The starting design was a 71-residue minibinder of two helices, set against a bacterial four-helix bundle protein.

Target sequence: MEKTLKLGDKEYRLHSSLFTIIDYRNVFSTELFSDIKKLEKTKIKKESDLSTAIDTIFRIIYILQRPFNKQSYNDFLMSLDFSILSNHSELENLTNTIGEMLGTFQKGDSPKHPSKSK

Starting binder: MMSEAELDEKFDKMYEDFEKKKKKYKEKLKKSGGDEEAEKILADYYKAFFSYIIARILHALNYLEEKKKKQ

Modelled complex:
Amino acid sequence: MEKTLKLGDKEYRLHSSLFTIIDYRNVFSTELFSDIKKLEKTKIKKESDLSTAIDTIFRIIYILQRPFNKQSYNDFLMSLDFSILSNHSELENLTNTIGEMLGTFQKGDSPKHPSKSK
Amino acid sequence: MMSEAELDEKFDKMYEDFEKKKKKYKEKLKKSGGDEEAEKILADYYKAFFSYIIARILHALNYLEEKKKKQ
Repeated sequence: MEKTLKLGDKEYRLHSSLFTIIDYRNVFSTELFSDIKKLEKTKIKKESDLSTAIDTIFRIIYILQRPFNKQSYNDFLMSLDFSILSNHSELENLTNTIGEMLGTFQKGDSPKHPSKSK
Repeated sequence: MMSEAELDEKFDKMYEDFEKKKKKYKEKLKKSGGDEEAEKILADYYKAFFSYIIARILHALNYLEEKKKKQ
């Protein structure tokens, strides 16, 4: 699946496929859906919890755009302005875009479904 | 303005509200009749999930910022 996402002044071309899961593991040395699962129960009360949650969200955006721009993750982060967290329409578009792209993958840990196309 | 205990109560309510949605999406997925319907249900679930996570981040940011101002 391919989509476009605007964050501030920058526009990102995004791609999701089975490669996305493999690429995430190779780049970050963790599993994409394990990192997503950890967010669900984290109480975000201190700065370390907050930076971890924000990091996971941006790792997802980074890995989806990585097929089109192979900059390092650190360079990707340095190009972002966290003021995007105060823009409700951009945050809504972000959640909608990620949600649609992740909906194409969830076969193993999600509620079971009989179809098997990937 | 908001105490730490009040923030905890807000997060507990947000978690409970999200868990209700999660159960609804699980039931919808059980009843789904094909790949297209399942993909849409999963997309809606992840939209709800990330909305919930971002809302918690924003409330935590606001709490920490206001705490620093009060001294």

The binder's second helix made most of the interface, laying Tyr46, Phe49, Phe50, Ile53, Ile54, Ile57, Leu58 and Leu61 along a largely hydrophobic surface of the target's helices. Its first helix added salt bridges to target Glu40, Lys43 and Lys45. Every structure here, and every gain, loss or lack of change, was estimated by computation rather than measured. Each variant was built on and compared with the best design so far, called the template.

## Variant 1: p.Asp12Glu

Asp12, on the binder's first helix, formed a salt bridge with target Lys43. Lengthening it to glutamate left predicted affinity about the same. The bridge survived, suggesting that either acid could reach the flexible lysine.

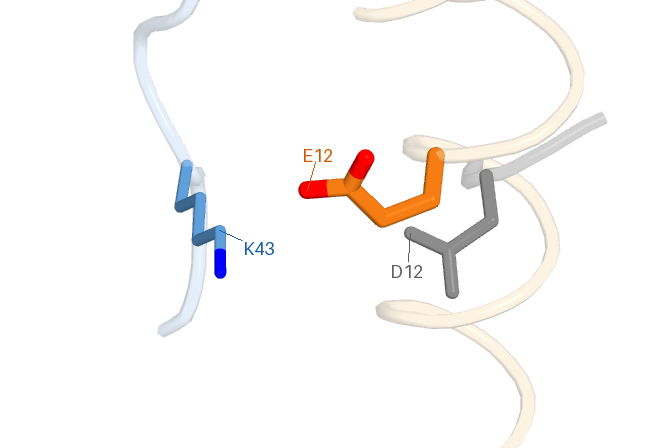
The p.Asp12Glu edit beside target Lys43, with the old side chain gray, the new one orange and the target blue. Each close-up shows one of several predicted models, with close polar atoms joined by dashes; only those that persist from model to model count as bonds in the text.

## Variant 2: p.Lys47Thr

Binder Lys47 lay against target Asn96 and Glu100, pairing its charge with the latter. Threonine came out level in the prediction. It kept only the Asn96 contact, while binder Tyr46 picked up target Phe33, so the salt bridge was apparently dispensable or its loss offset.

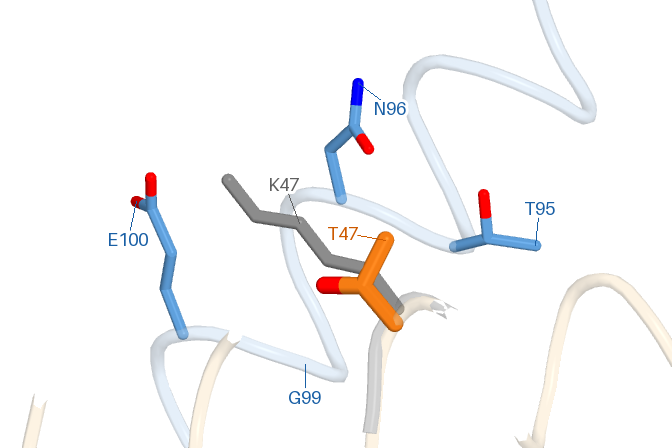
The p.Lys47Thr edit with target Asn96 and Glu100.

## Variant 3: p.Glu4Lys + p.Leu42Tyr

Binder Glu4 bridged to target Lys45, and binder Leu42 rested on target Gly103 and Gln106. Together the edits made no appreciable difference to predicted affinity. The new lysine still touched Lys45, without the charge pairing, and the tyrosine kept only Gln106. Neither original side chain seemed essential.

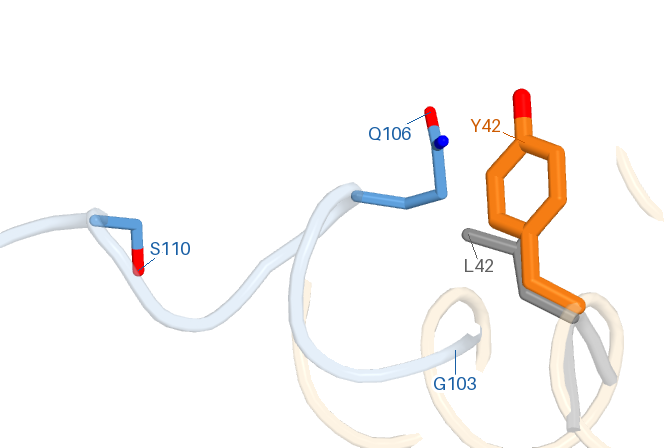
The p.Leu42Tyr edit with target Gly103, Gln106 and Ser110.

## Variant 4: p.Glu39Thr

Early in the binder's second helix, Glu39 touched target Thr104. With threonine there, predicted affinity held steady. The shorter residue hydrogen-bonded to target Gln106 instead, probably an even trade.

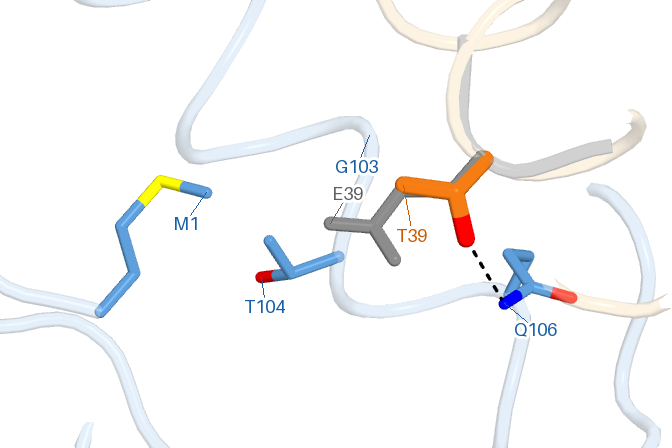
The p.Glu39Thr edit near target Thr104 and Gln106.

## Variant 5: p.Gly34Leu + p.Tyr46His

Gly34, in the binder's connecting loop, had no lasting contact with the target. Binder Tyr46 covered target Gly99, Leu102 and Gln106, hydrogen-bonding to the last. Predicted affinity fell with this pair. Histidine kept those neighbours but lost the hydrogen bond. That may explain the drop, although replacing a flexible glycine could also have strained the loop.

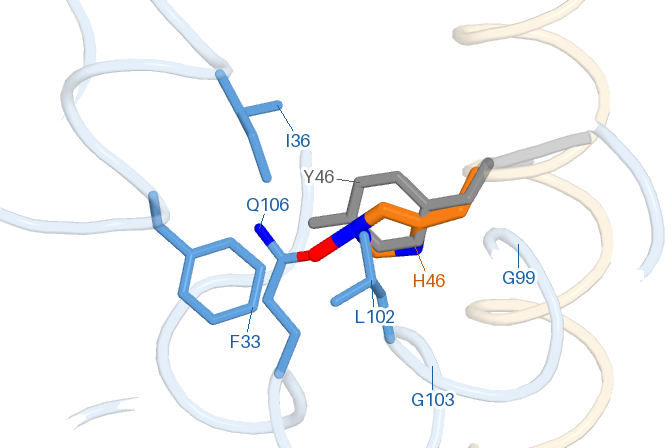
The p.Tyr46His edit among target Gly99, Leu102 and Gln106.

## Variant 6: p.Ile54Phe

Binder Ile54 sat mid-interface against target Leu91 and Thr95. Phenylalanine was expected to leave affinity essentially unchanged. The ring additionally reached target Ile57 and Leu94, but binder Ile57 lost touch with target Ile54, among other shifts. The extra bulk seemed to redistribute the packing without improving it.

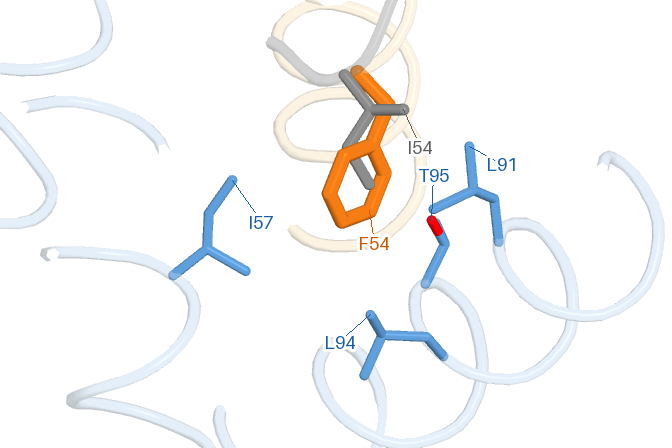
The p.Ile54Phe edit with target Ile57, Leu91, Leu94 and Thr95.

## Variant 7: p.Ala38Asn + p.Tyr46Leu

Binder Ala38 had no regular target partner, whereas Tyr46 lay over target Gly99 and Leu102 and bonded to Gln106. The variant came out behind in the prediction. Leucine retained Gly99 and Leu102 but lost Gln106 altogether, and the asparagine engaged nothing. Both Tyr46 replacements thus pointed to a role for its long, hydroxyl-tipped ring, though neither was tested alone.

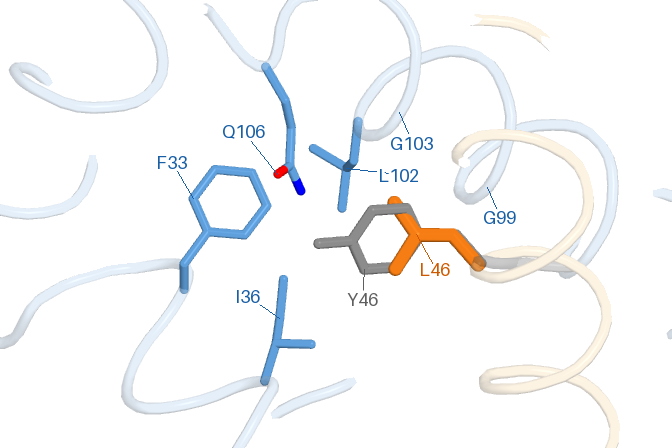
The p.Tyr46Leu edit with target Gly99, Leu102 and Gln106.

## Variant 8: p.Asp8Met + p.Leu42Phe

Binder Asp8 made a salt bridge with target Lys45, and binder Leu42 met target Gly103 and Gln106. The prediction was about even, so the starting design remained the template. Methionine touched Lys45 without a bridge, and phenylalanine kept the leucine's partners. Both sites appeared tolerant.

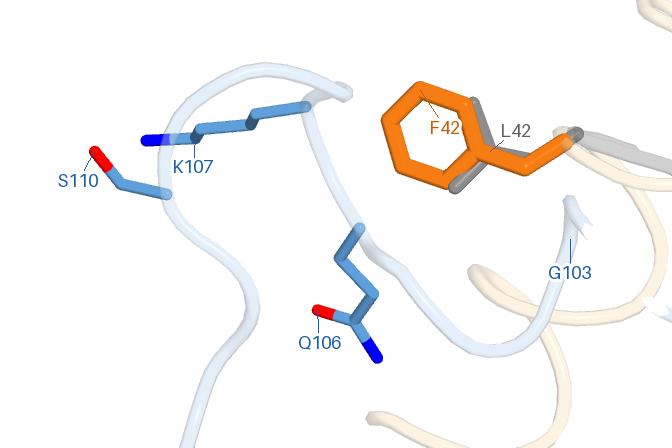
The p.Leu42Phe edit beside target Gly103 and Gln106.

## Variant 9: p.Phe18Tyr + p.Ala60Tyr

Binder Phe18 leaned on target Glu40, while the small binder Ala60 reached only Ile44 in a target loop. Predicted affinity rose, and this variant became the template.

Binder Tyr18 added a hydrogen bond to Glu40, a natural partner for a hydroxyl. Binder Tyr60 spread across target Ile44, Lys45, Lys46, Glu47 and Leu50 and hydrogen-bonded to the Lys45 backbone, plausibly filling space that alanine had left empty. These gains apparently outweighed losses that included binder Asp12's salt bridge and binder Arg56's bond to the target Thr42 backbone. Either tyrosine, or both, could have been responsible.

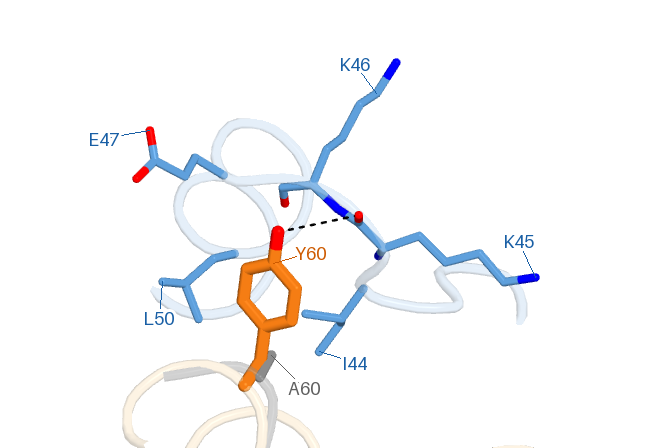
The p.Ala60Tyr edit with target Ile44, Lys45, Lys46, Glu47 and Leu50.

## Variant 10: p.Met1Asn + p.Phe49Leu

The binder's terminal Met1 made no persistent contact, and its Phe49 touched target Ile36, Leu39 and Glu40. This pair came out ahead in the prediction, and both edits were carried forward. The asparagine stayed unengaged and the leucine kept only Glu40, while binder Phe50 gained target Leu39. A smaller neighbour may have let that ring settle better, but the two edits were not separated.

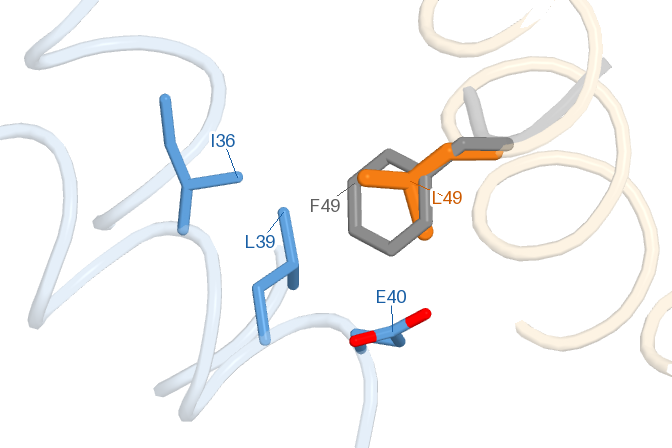
The p.Phe49Leu edit with target Ile36, Leu39 and Glu40.

## Variant 11: p.Asp12Glu

In this template, binder Asp12 no longer had a target partner. Glutamate again left predicted affinity much as it was. It did not recover the salt bridge, and new contacts from binder Lys26 and Leu29 to target Pro111 brought no evident benefit.

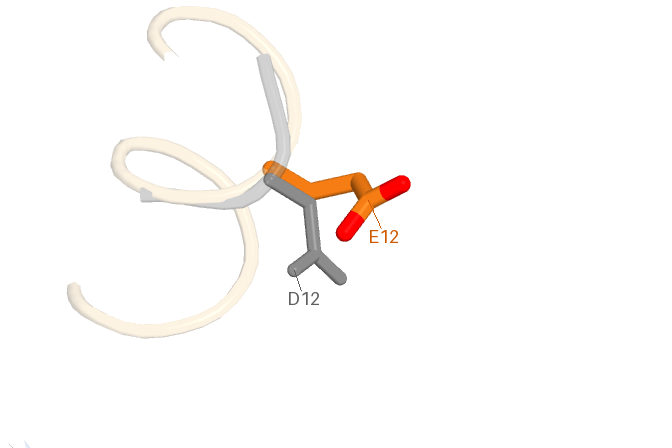
The p.Asp12Glu edit, with no target residue near enough to draw.

## Variant 12: p.Ala55Gly

Binder Ala55 lay in the second helix without engaging the target. Glycine was neutral in the prediction and likewise made no contact. It usually destabilizes a helix, but no such cost showed here.

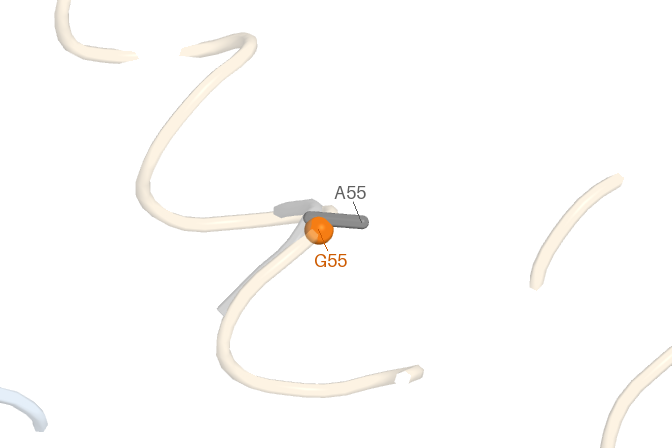
The p.Ala55Gly edit, with no target residue within drawing range.

## Variant 13: p.Ile53Lys + p.Leu61Ala

Binder Ile53 and Leu61 made hydrophobic contacts with target Leu39 and Leu50, respectively. Replacing both was expected to reduce affinity. The lysine hydrogen-bonded to the backbone of target Leu39, Glu40 and Thr42, but the alanine only grazed Leu50. Partly burying a charge, giving up leucine's packing, or both, probably cost more than the new bonds returned.

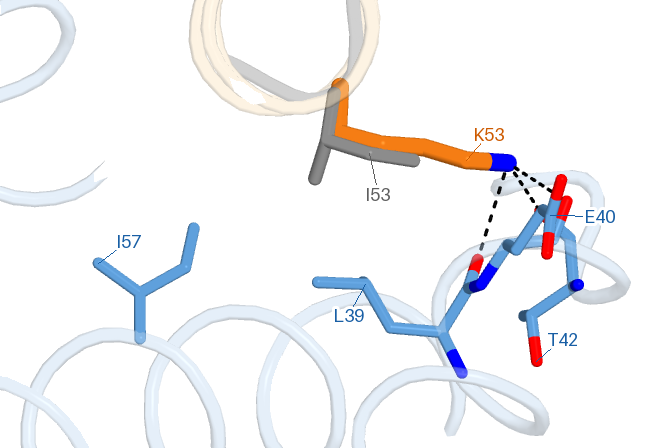
The p.Ile53Lys edit with target Leu39, Glu40 and Thr42.

## Variant 14: p.Lys26Glu

Lys26, on the binder's first helix, had no consistent hold on the target. Reversing its charge hardly moved predicted affinity. Glutamate found no partner either, which probably explains the indifference.

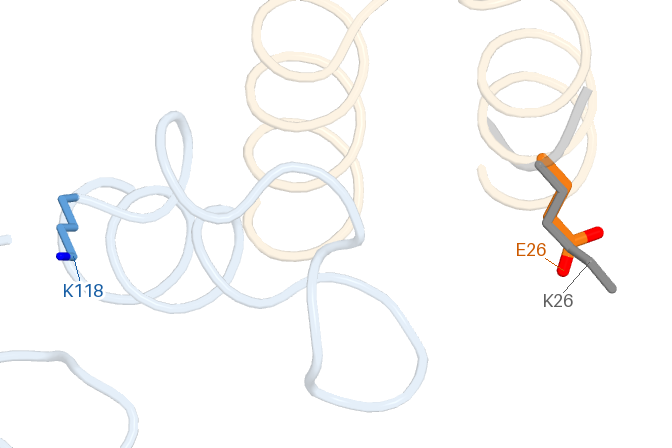
The p.Lys26Glu edit with target Lys118.

## Variant 15: p.Arg56Leu

In the template, binder Arg56 rested against target Lys43. Leucine was expected to enhance affinity, and it was kept. It only brushed target Thr42 and Ile44, so its own contacts hardly explain the gain. Binder Tyr60's hydrogen bond to the target Lys45 backbone, which had lapsed in the template, reappeared. Removing a long, positive side chain beside this lysine-rich loop may have eased repulsion or crowding.

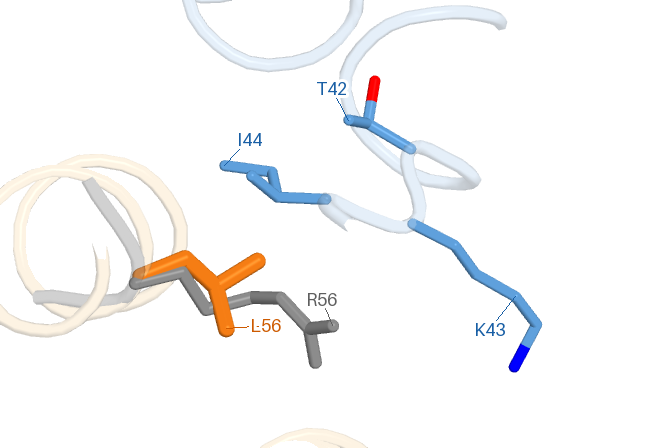
The p.Arg56Leu edit beside target Thr42, Lys43 and Ile44.

## Variant 16: p.Ser3Thr + p.Lys24Gly

Neither Ser3, near the binder's amino terminus, nor Lys24, in its first helix, held a target contact. The variant came out level with the template in the prediction. The replacements also stayed out of the interface and were not kept.

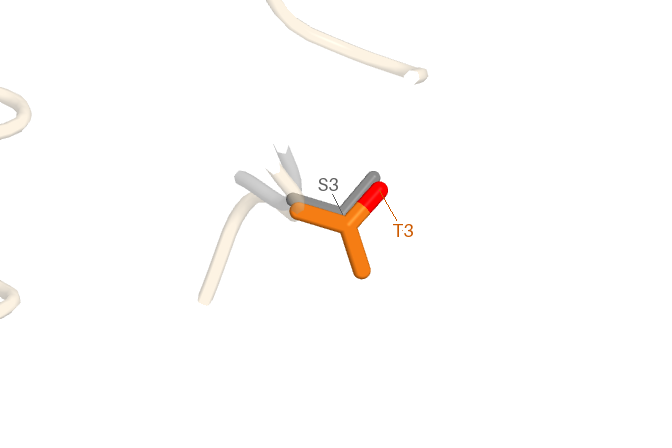
The p.Ser3Thr edit, with no target residue close enough to show.

## The final design

The best design was variant 15, carrying p.Met1Asn + p.Phe18Tyr + p.Phe49Leu + p.Arg56Leu + p.Ala60Tyr. It came out far ahead of the start in the prediction, with a confidently modelled interface.

Final binder: NMSEAELDEKFDKMYEDYEKKKKKYKEKLKKSGGDEEAEKILADYYKALFSYIIALILHYLNYLEEKKKKQ

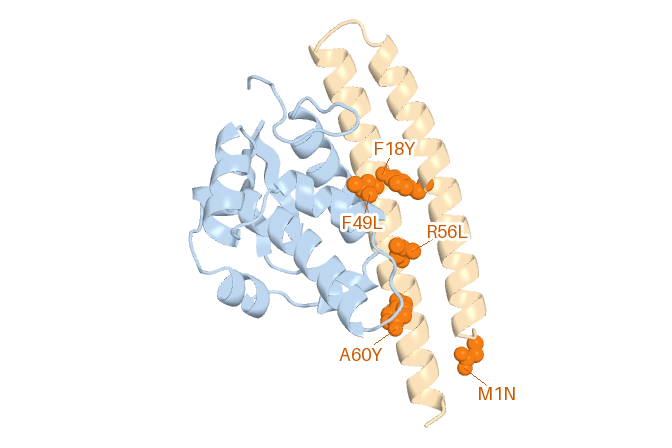
The final complex, with the target pale blue, the binder pale orange and the side chains changed from the start as orange spheres.

## What this target wants

The predictions favored a hydrophobic helical face with tyrosines at its margins. At the centre, binder Phe50 met target Leu39, Ile60, Thr95, Ile98 and Leu102, and binder Ile53, Ile57, Leu58 and Leu61 continued the nonpolar strip. Around it, the favored designs had tyrosine at binder position 46, over target Gly99 and Leu102; at 18, bonded to target Glu40; and at 60, along the target's Ile44 to Lys46 loop. They also had leucine at binder positions 49 and 56, though only the latter was tested alone.

The changes to avoid, each seen within a pair of edits, were replacing binder Tyr46 with histidine or leucine, putting lysine at binder position 53, and trimming binder Leu61 to alanine. Tyr46's hydrogen bond was absent from the final model, so its shape may have mattered as much as its hydroxyl. Adjusting peripheral salt bridges, adding bulk at binder positions 42 or 54, or editing only outside the interface did little for predicted affinity.